# Sequence changes in a minibinder against the SprT-like domain-containing protein

## The starting design and how it sits

The target is the SprT-like domain-containing protein; the sequence used here may be one domain of it. The binder is a minibinder of 65 residues.

Target sequence: MKIEKIKLPIYHGTLIVIKTKKMSKVAAKYDLKNCDDCDAITFVRSNKKGIKKYFVAFENAKPSIIAHETVHVVNYIYQHHCIELDRFNDEPQAYLTGFIFDEIYKSLNKKNGNKQQ

Starting binder sequence: QRERWRDRRGNVYRLVRIGPAERLMDHIVTPYSGIRRLPDGRRLPVHAHIWRRRRRAFLLVHRVQ

This is the structural model for those sequences.
Amino acid sequence: MKIEKIKLPIYHGTLIVIKTKKMSKVAAKYDLKNCDDCDAITFVRSNKKGIKKYFVAFENAKPSIIAHETVHVVNYIYQHHCIELDRFNDEPQAYLTGFIFDEIYKSLNKKNGNKQQ
Amino acid sequence: QRERWRDRRGNVYRLVRIGPAERLMDHIVTPYSGIRRLPDGRRLPVHAHIWRRRRRAFLLVHRVQ
């Protein structure tokens, strides 16, 4: 299980990307229930100051799966910050989505430490 | 620093910067607080971010609760 923490600009809080071979380990670690047939899962935790941690865990790092979980993260950020939805002014949402996708993708595809041995 | 903004629905915003600008990708995003004035004259408190890149800017409204 590999865990990476990414500080979020603007909205604060932390994006936590988990790469696992067994989702059951993630479910046990974070007390998650009903994770049947999950290639990926998104969930949120708050600390005692109310600061959010947005978790995304993956058994499979396929781009379509990353995109699916990215939508969940963006929706949580929007909900947490009471951002007014506006389908005719969606460029900020689109850029936030691209940012979250890119950070997850980079985290799941890091190989630099493995290449030096 | 102050901003006046008009959206496509006819709302007028009088906004005051409340914090530092931050970058997300190629955008500069600056936080504001202020008043949204509706076309019917009602005034509502809002928070907002202005997202700027080159010649484009977007106002993202956060409802105060």

The starting design lays a sheet, strands 3 to 6, across two kinds of target surface. One is helical and includes Glu91, Pro92, Tyr95, Leu96 and Phe99. The other is made of loops, with Ile10 and Tyr11 in one stretch and Cys82 to Asn89 in another. The surface is greasy in places and acidic in others, and the binder matches both characters. Its Leu24 packs against the target's Ile10, Leu96 and Phe99, Trp51 against Ile10, Tyr11 and Pro92, and Phe58 against Glu91 and Pro92. Around this core, binder arginines face target acids: Arg8 pairs with Asp86, Arg9 with Glu84 and Asp86, Arg36 with Glu84, and Arg56 with Glu91. The binder's backbone adds hydrogen bonds at Leu59, Val61 and Arg63.

The structures are computer models, and whether each change helps or harms binding is likewise a calculated prediction that no experiment has tested. Each round mutates the parent sequence, meaning the best-predicted design so far; in the first round this is the starting design.

## 1. Round 1: H27F

Mutation H27F comes out ahead of the parent sequence in the prediction and is carried forward. Residue 27 lies on strand 4 of the binder, where His27 packs against the target's Tyr95. Phe27 keeps that contact. Elsewhere, Glu22 gains a hydrogen bond to the target's His12 and His62 gains one to Tyr11, while His49 and Trp51 lose their packing on Ile10. A likely reason for the gain is that phenylalanine, aromatic but less polar than histidine, is better suited to lying against a tyrosine.

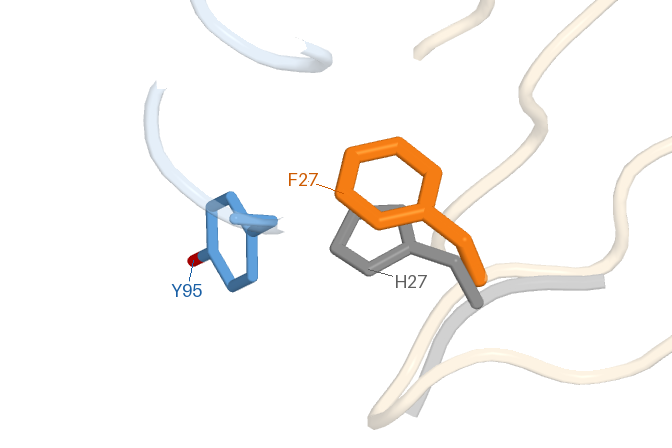
Close-up of H27F, with the old side chain in gray, the new one in orange and the target's Tyr95 in blue. Dashes in these pictures mark polar contacts in a single prediction; the discussion ignores those that don't recur across predictions.

## 2. Round 2: L24Y

With L24Y, predicted affinity decreases sharply, and the parent sequence stays as it was. Leu24, on strand 3, packs against three greasy target residues, Ile10, Leu96 and Phe99. The model gives no reliable placement for Tyr24, so its new contacts cannot be read. Tyrosine is larger than leucine and carries a polar hydroxyl, and perhaps this pocket accommodates neither.

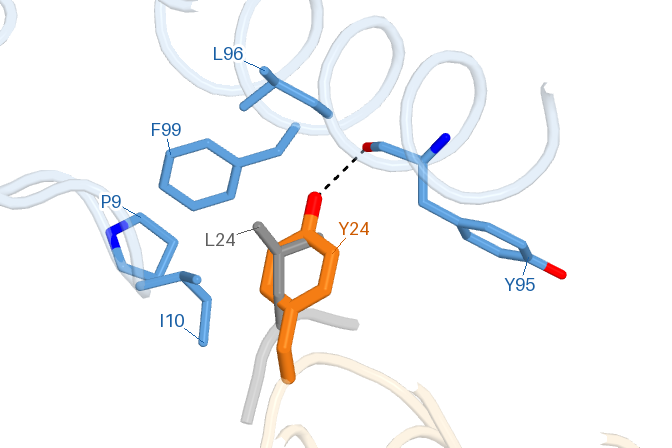
Close-up of L24Y, with the target's Pro9, Ile10, Tyr95, Leu96 and Phe99.

## 3. Round 3: E22Y/L60F

The pair E22Y/L60F comes out far behind the parent sequence in the prediction and is dropped. On strand 3, the side chain of Glu22 hydrogen-bonds to the backbone of the target's Ile10 and to His12, and also packs on Ile10. On strand 6, Leu60 packs against Ile83 and Pro92. Neither new side chain is placed with confidence. Tyrosine lacks glutamate's negative charge and phenylalanine is bulkier than leucine; either change could be costly, and the round cannot say which matters more.

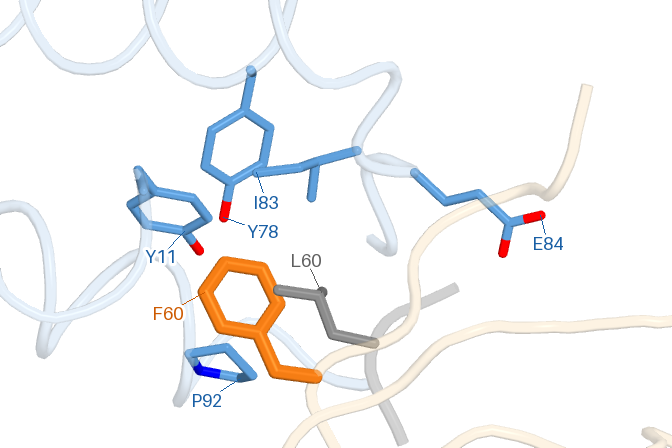
Close-up of L60F, with the target's Tyr11, Tyr78, Ile83, Glu84 and Pro92.

## 4. Round 4: E22I/H62Y

Predicted affinity again decreases by a large margin with E22I/H62Y, so the parent sequence is retained. Glu22 is the strand 3 residue that holds Ile10 and His12 of the target. His62, on strand 6, hydrogen-bonds to Tyr11 and packs on Tyr11 and Ile83. The modelled position of the variant is too uncertain to show what replaces these contacts. Isoleucine can still be greasy against Ile10, but it cannot form glutamate's side-chain hydrogen bonds, which may account for part of the loss. The share due to H62Y remains unknown.

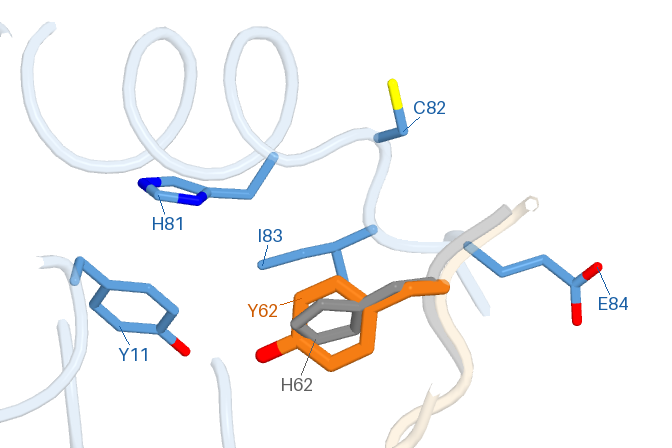
Close-up of H62Y, with the target's Tyr11, His81, Cys82, Ile83 and Glu84.

## 5. Round 5: V61E

Mutation V61E falls far behind in the prediction and is not kept. Val61 sits on strand 6 directly against the target's Glu84: its backbone bonds to the backbone of that residue, and its side chain packs on it. No trustworthy pose is available for Glu61. The probable difficulty is charge, since the mutation sets a second negative side chain beside the target's own glutamate.

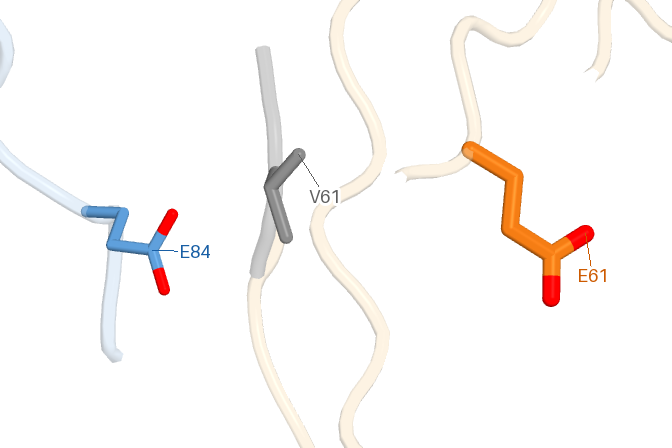
Close-up of V61E, laid onto the parent's pose, with the target's Glu84.

## 6. Round 6: W51F

W51F comes out behind the parent sequence in the prediction, by a plain rather than a large margin, and is set aside. Trp51, on strand 5, packs against Tyr11 and Pro92 of the target. The placement of Phe51 is uncertain, so any surviving contact is a guess. Phenylalanine remains aromatic but is smaller than tryptophan, and it may cover less of this surface.

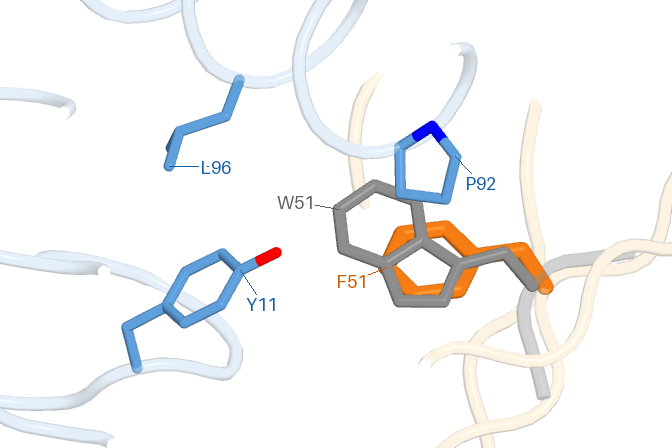
Close-up of W51F, with the target's Tyr11, Pro92 and Leu96.

## 7. Round 7: L59N

For L59N, predicted affinity decreases strongly, leaving the parent sequence unchanged. Leu59 is a strand 6 residue whose backbone, not its side chain, hydrogen-bonds to the target's Asn89. A change of side chain need not remove such a bond, and the variant has no dependable pose in which to check it. The listed contacts therefore do not explain the size of the drop. One possibility is that asparagine, being polar, is a poor substitute for leucine within the binder itself.

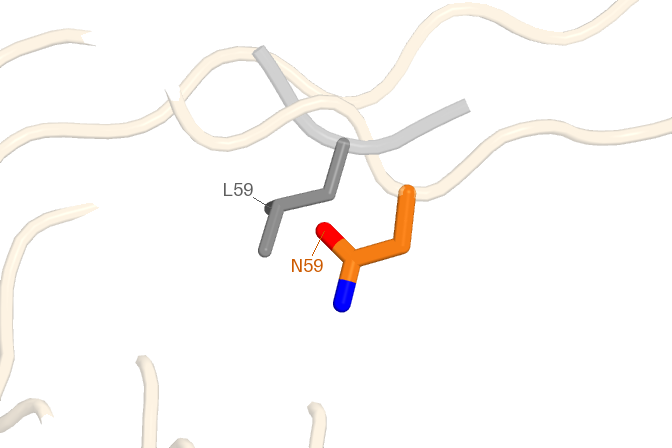
Close-up of L59N, laid onto the parent's pose; no target residue is close enough to be drawn.

## 8. Round 8: H62A

H62A comes out ahead in the prediction and becomes part of the parent sequence. On strand 6, His62 had bonded to the target's Tyr11 and packed on Tyr11 and Ile83; Ala62 keeps only the packing on Ile83. Neighbouring residues make new contacts: His49 now packs on Tyr11, Arg63 packs on Cys82, and the side chain of Gln65 hydrogen-bonds to the backbone of His80. The smaller alanine may leave room for these contacts, which would offset the lost hydrogen bond.

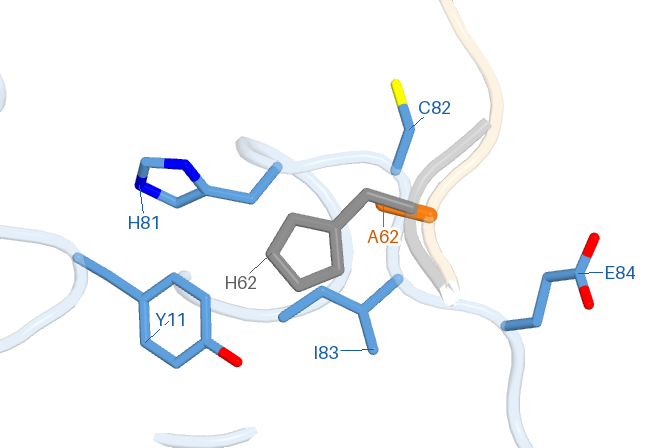
Close-up of H62A, with the target's Tyr11, His81, Cys82, Ile83 and Glu84.

## 9. Round 9: F58L/L60H

F58L/L60H lands far behind the parent sequence in the prediction and is discarded. Both residues are on strand 6. Leu58 preserves the packing of Phe58 on Glu91 and Pro92. His60 even adds to what Leu60 did, keeping Ile83 and Pro92 while bonding to Tyr11 and Tyr78 and packing on Tyr78. Meanwhile Trp51 exchanges Tyr11 for Ile10, and Gln65 loses its bond to His80. The contacts do not account for so large a loss. A polar histidine in a greasy position may be unfavourable despite its hydrogen bonds, though F58L could equally be responsible.

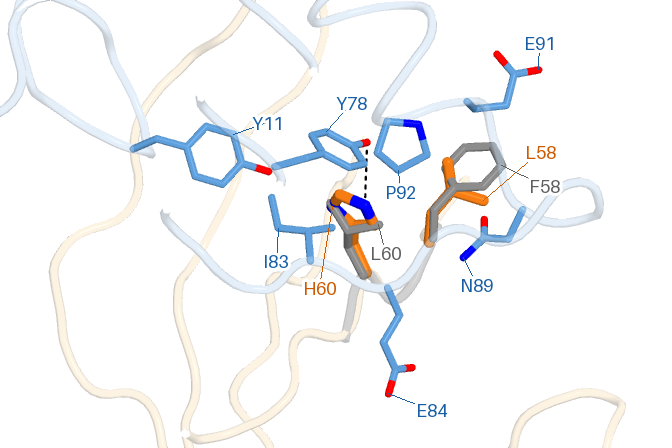
Close-up of F58L and L60H, with the target's Tyr11, Tyr78, Ile83, Glu84, Asn89, Glu91 and Pro92.

## 10. Round 10: R36Y/A62R

Predicted affinity decreases greatly with R36Y/A62R, and the parent sequence is kept. Arg36, on strand 4, forms a salt bridge with the target's Glu84; Tyr36 settles into no lasting contact with the target. On strand 6, Arg62 packs on His81 instead of on Ile83. Val61 loses both its backbone bond to Glu84 and its packing there, and Leu60 leaves Pro92. Tyrosine has no positive charge to offer Glu84, a plausible cause, but the effect of A62R cannot be separated from it.

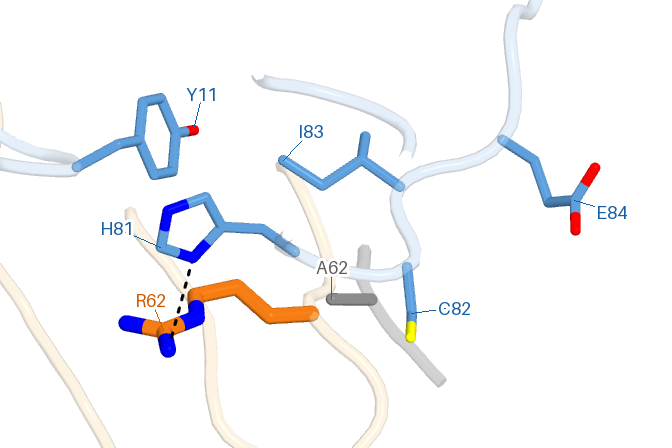
Close-up of A62R, with the target's Tyr11, His81, Cys82, Ile83 and Glu84.

## 11. Round 11: L24Q

L24Q comes out far behind in the prediction and goes no further. In the current parent sequence, Leu24 on strand 3 packs on the target's Pro9, Ile10, Tyr95 and Phe99. Gln24 has no reliably modelled position. Glutamine is not much larger than leucine, so polarity is the likelier problem: an amide is a poor match for a mostly greasy pocket.

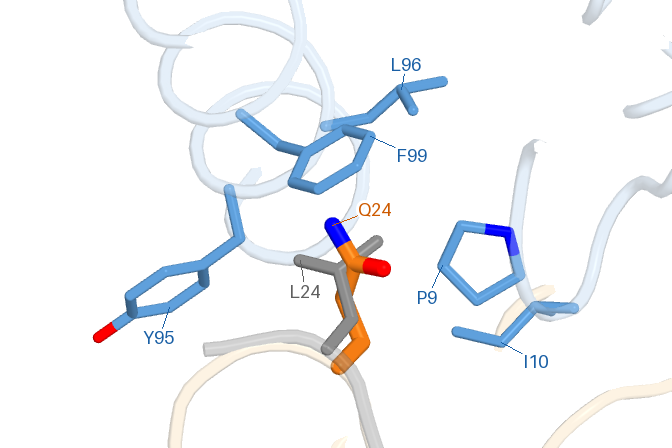
Close-up of L24Q, with the target's Pro9, Ile10, Tyr95, Leu96 and Phe99.

## 12. Round 12: F27N/F58L

With F27N/F58L, predicted affinity decreases heavily, and the parent sequence stands. Phe27 on strand 4 packs on the target's Tyr95, and Phe58 on strand 6 packs on Glu91 and Pro92. The variant's contacts cannot be read with any assurance. Both mutations remove an aromatic ring, which may weaken the packing on this helical face, but the round does not divide the loss between them.

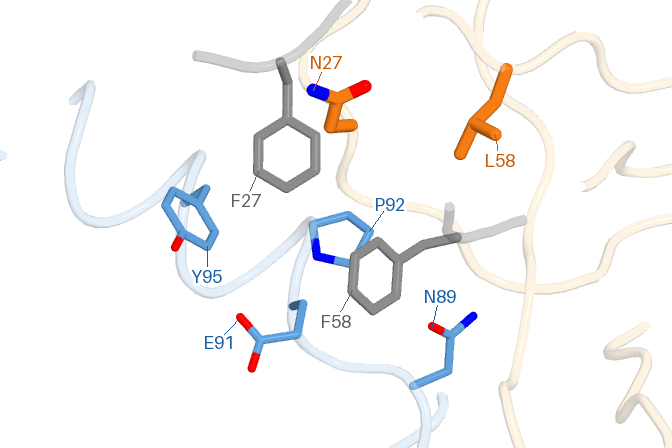
Close-up of F27N and F58L, laid onto the parent's pose, with the target's Asn89, Glu91, Pro92 and Tyr95.

## 13. Round 13: R8L

R8L comes out behind the parent sequence in the prediction, a plain loss, and is rejected. Arg8, in a loop, forms a salt bridge with the target's Asp86 and packs on Phe88. Leu8 holds no lasting contact with the target. Farther away, His49 loses Tyr11 and Gln65 loses its bond to His80. Leucine carries no charge to pair with Asp86, which is probably the main cost.

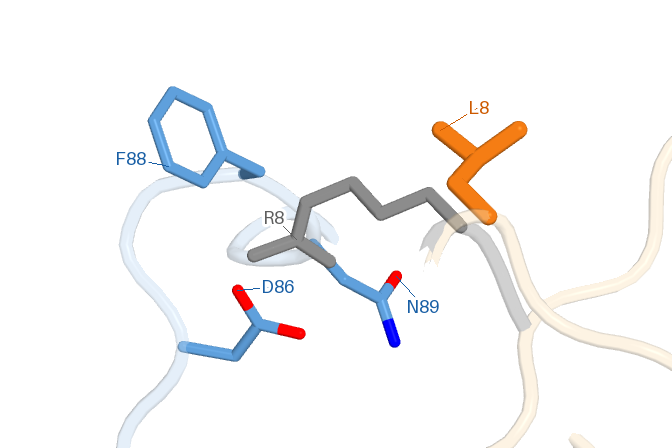
Close-up of R8L, with the target's Asp86, Phe88 and Asn89.

## 14. Round 14: L60V

L60V comes out ahead in the prediction and is carried forward. The residue is on strand 6, where Leu60 packs on the target's Ile83 and Pro92. Val60, smaller but still greasy, keeps only Pro92. Trp51 also loses Tyr11, and Gln65 loses its bond to His80. Fewer contacts accompany a better prediction, so the contacts leave the improvement unexplained.

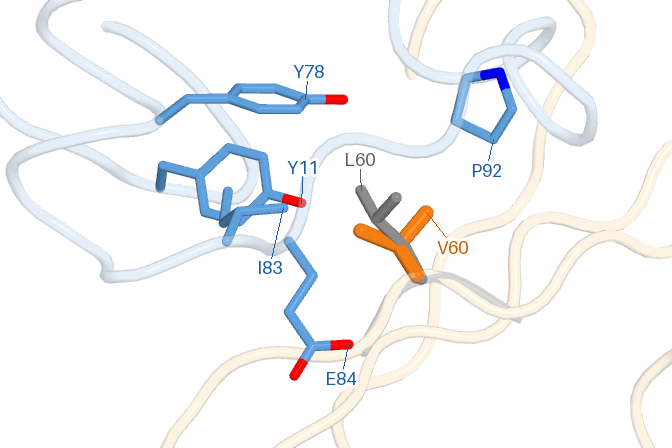
Close-up of L60V, with the target's Tyr11, Tyr78, Ile83, Glu84 and Pro92.

## 15. Round 15: F27R/L59Y

F27R/L59Y drops far behind the parent sequence in the prediction and is abandoned. On strand 4, Arg27 still packs on the target's Tyr95 and adds a hydrogen bond to it. On strand 6, the backbone of Tyr59 keeps the bond to Asn89. Leu24 gains Pro9 and Trp51 gains Tyr95, but Met25 and Arg53 both lose Tyr95, and Val61 no longer packs on Glu84. Exchanging a greasy ring for a charged chain at position 27 may be part of the cost; L59Y is an equally open suspect.

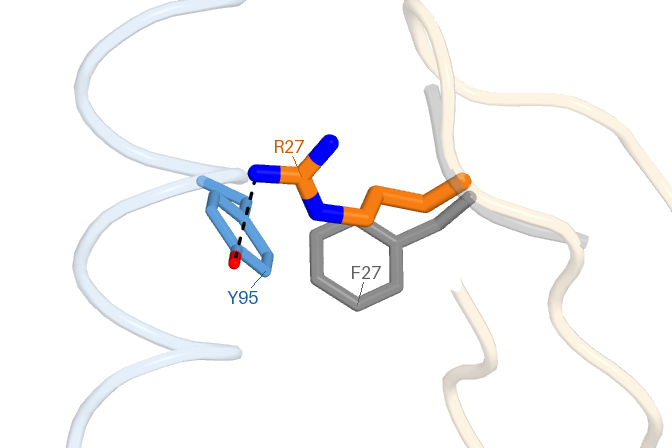
Close-up of F27R, with the target's Tyr95.

## 16. Round 16: R36W

R36W brings a large decrease in predicted affinity, and the parent sequence is unchanged. Arg36 on strand 4 pairs with the target's Glu84, whereas Trp36 finds no stable partner. His49 gains Ile10 and Val60 gains Ile83, yet Arg8 loses its salt bridge with Asp86 and Val61 loses its backbone bond to Glu84 and its packing there. The absence of a positive charge opposite Glu84 is the simplest explanation.

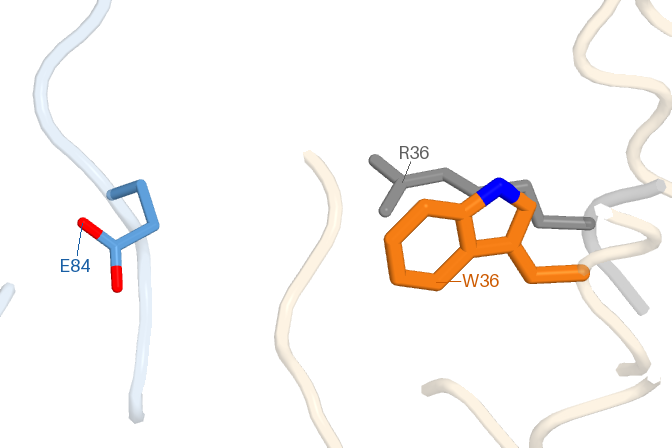
Close-up of R36W, with the target's Glu84.

## 17. Round 17: R36G

R36G comes out behind in the prediction, plainly but not by a large margin, and is not adopted. Gly36 has no side chain to reach the target's Glu84. Arg9 picks up a salt bridge with that residue, while His49 gains Ile10 and Val60 gains Ile83. Against this, Glu22 loses its packing on Ile10 and its bond to His12, and Leu24 loses Ile10. The missing charge again appears to matter, perhaps partly compensated by Arg9.

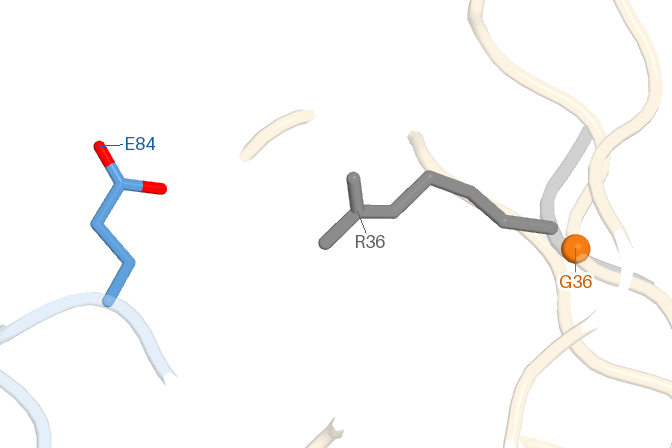
Close-up of R36G, with the target's Glu84.

## 18. Round 18: D26Q/R53A

The pair D26Q/R53A comes out ahead of the parent sequence in the prediction and is carried forward. Asp26, in a loop, has no steady contact with the target, while Arg53 on strand 5 hydrogen-bonds to Tyr95. In the variant these roles switch: Gln26 bonds to Tyr95 and packs on it, and Ala53 touches nothing on the target. Met25 gains Gly98, and Arg56 gains a salt bridge with Glu91 and a bond to Tyr95. Glutamine, longer than aspartate and uncharged, seems able to take over at Tyr95, though the two mutations are never tested apart.

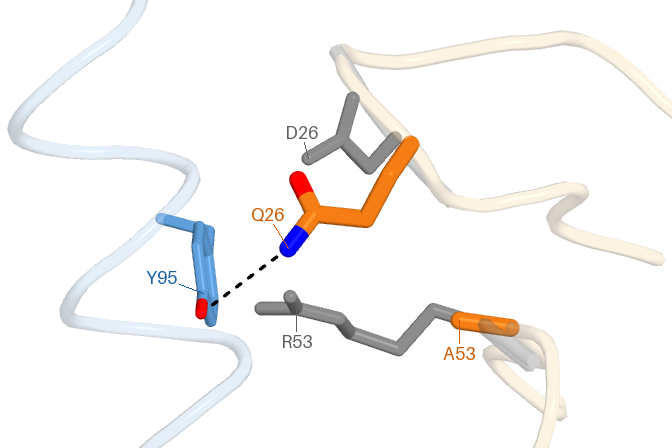
Close-up of D26Q and R53A, with the target's Tyr95.

## 19. Round 19: R54G

R54G comes out far behind in the prediction, and the parent sequence remains in place. Arg54 is a loop residue without a steady contact on the target, and the variant has no confident placement. The contacts offer no explanation. Any cause may lie within the binder, where glycine supplies neither the size nor the charge of arginine.

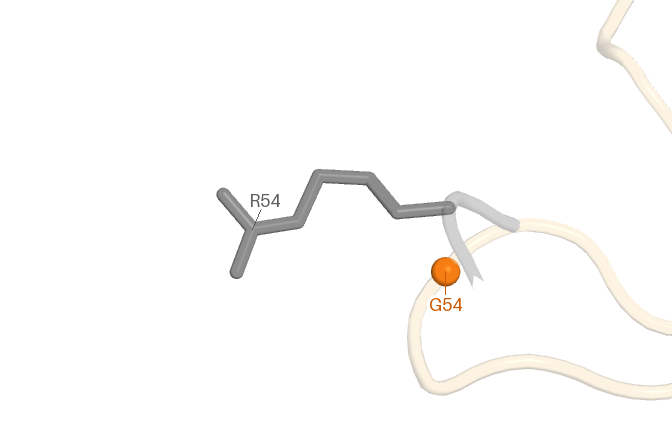
Close-up of R54G, laid onto the parent's pose; no target residue is close enough to be drawn.

## The final design

The best design is the parent sequence left after Round 18. It carries H27F, H62A, L60V and D26Q/R53A, and its predicted affinity is far higher than that of the starting design.

Final binder sequence: QRERWRDRRGNVYRLVRIGPAERLMQFIVTPYSGIRRLPDGRRLPVHAHIWRARRRAFLVVARVQ

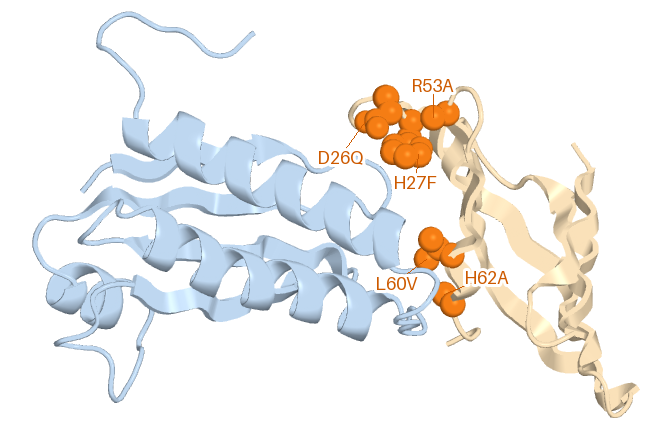
The whole final complex, with the target in pale blue, the binder in pale orange and the side chains that differ from the start as orange spheres.

## What this target wants from a binder

The predictions favor a greasy centre held by positive charges at its edge. Position 24 calls for leucine against Ile10 and Phe99 of the target: tyrosine and glutamine each fall far behind alone. Position 27 favors phenylalanine over histidine against Tyr95, while asparagine and arginine fail only in company with other mutations. Tryptophan is preferred to phenylalanine at position 51. Phenylalanine at 58 looks worth keeping, but leucine there is tested only in pairs.

On strand 6, small side chains do well: valine at 60 and alanine at 62. Larger or more polar choices at these positions all lose, though always alongside a second mutation. Valine at 61 should not give way to glutamate beside the target's Glu84. Leucine at 59 is best left alone, although its visible contact comes from the backbone.

At the edge, arginine at 8 suits Asp86, and arginine at 36 suits Glu84; glycine and tryptophan both lose at 36 when tested singly. Glutamate at 22 appears useful for Ile10 and His12, with the caution that its replacements were never isolated. Glutamine at 26 with alanine at 53 is favored as a pair. What to avoid, then, is polarity in the greasy centre, extra negative charge near Glu84, and the loss of arginines that face acids. Arg54 adds a final caution: a residue that does not touch the target can still matter to the prediction.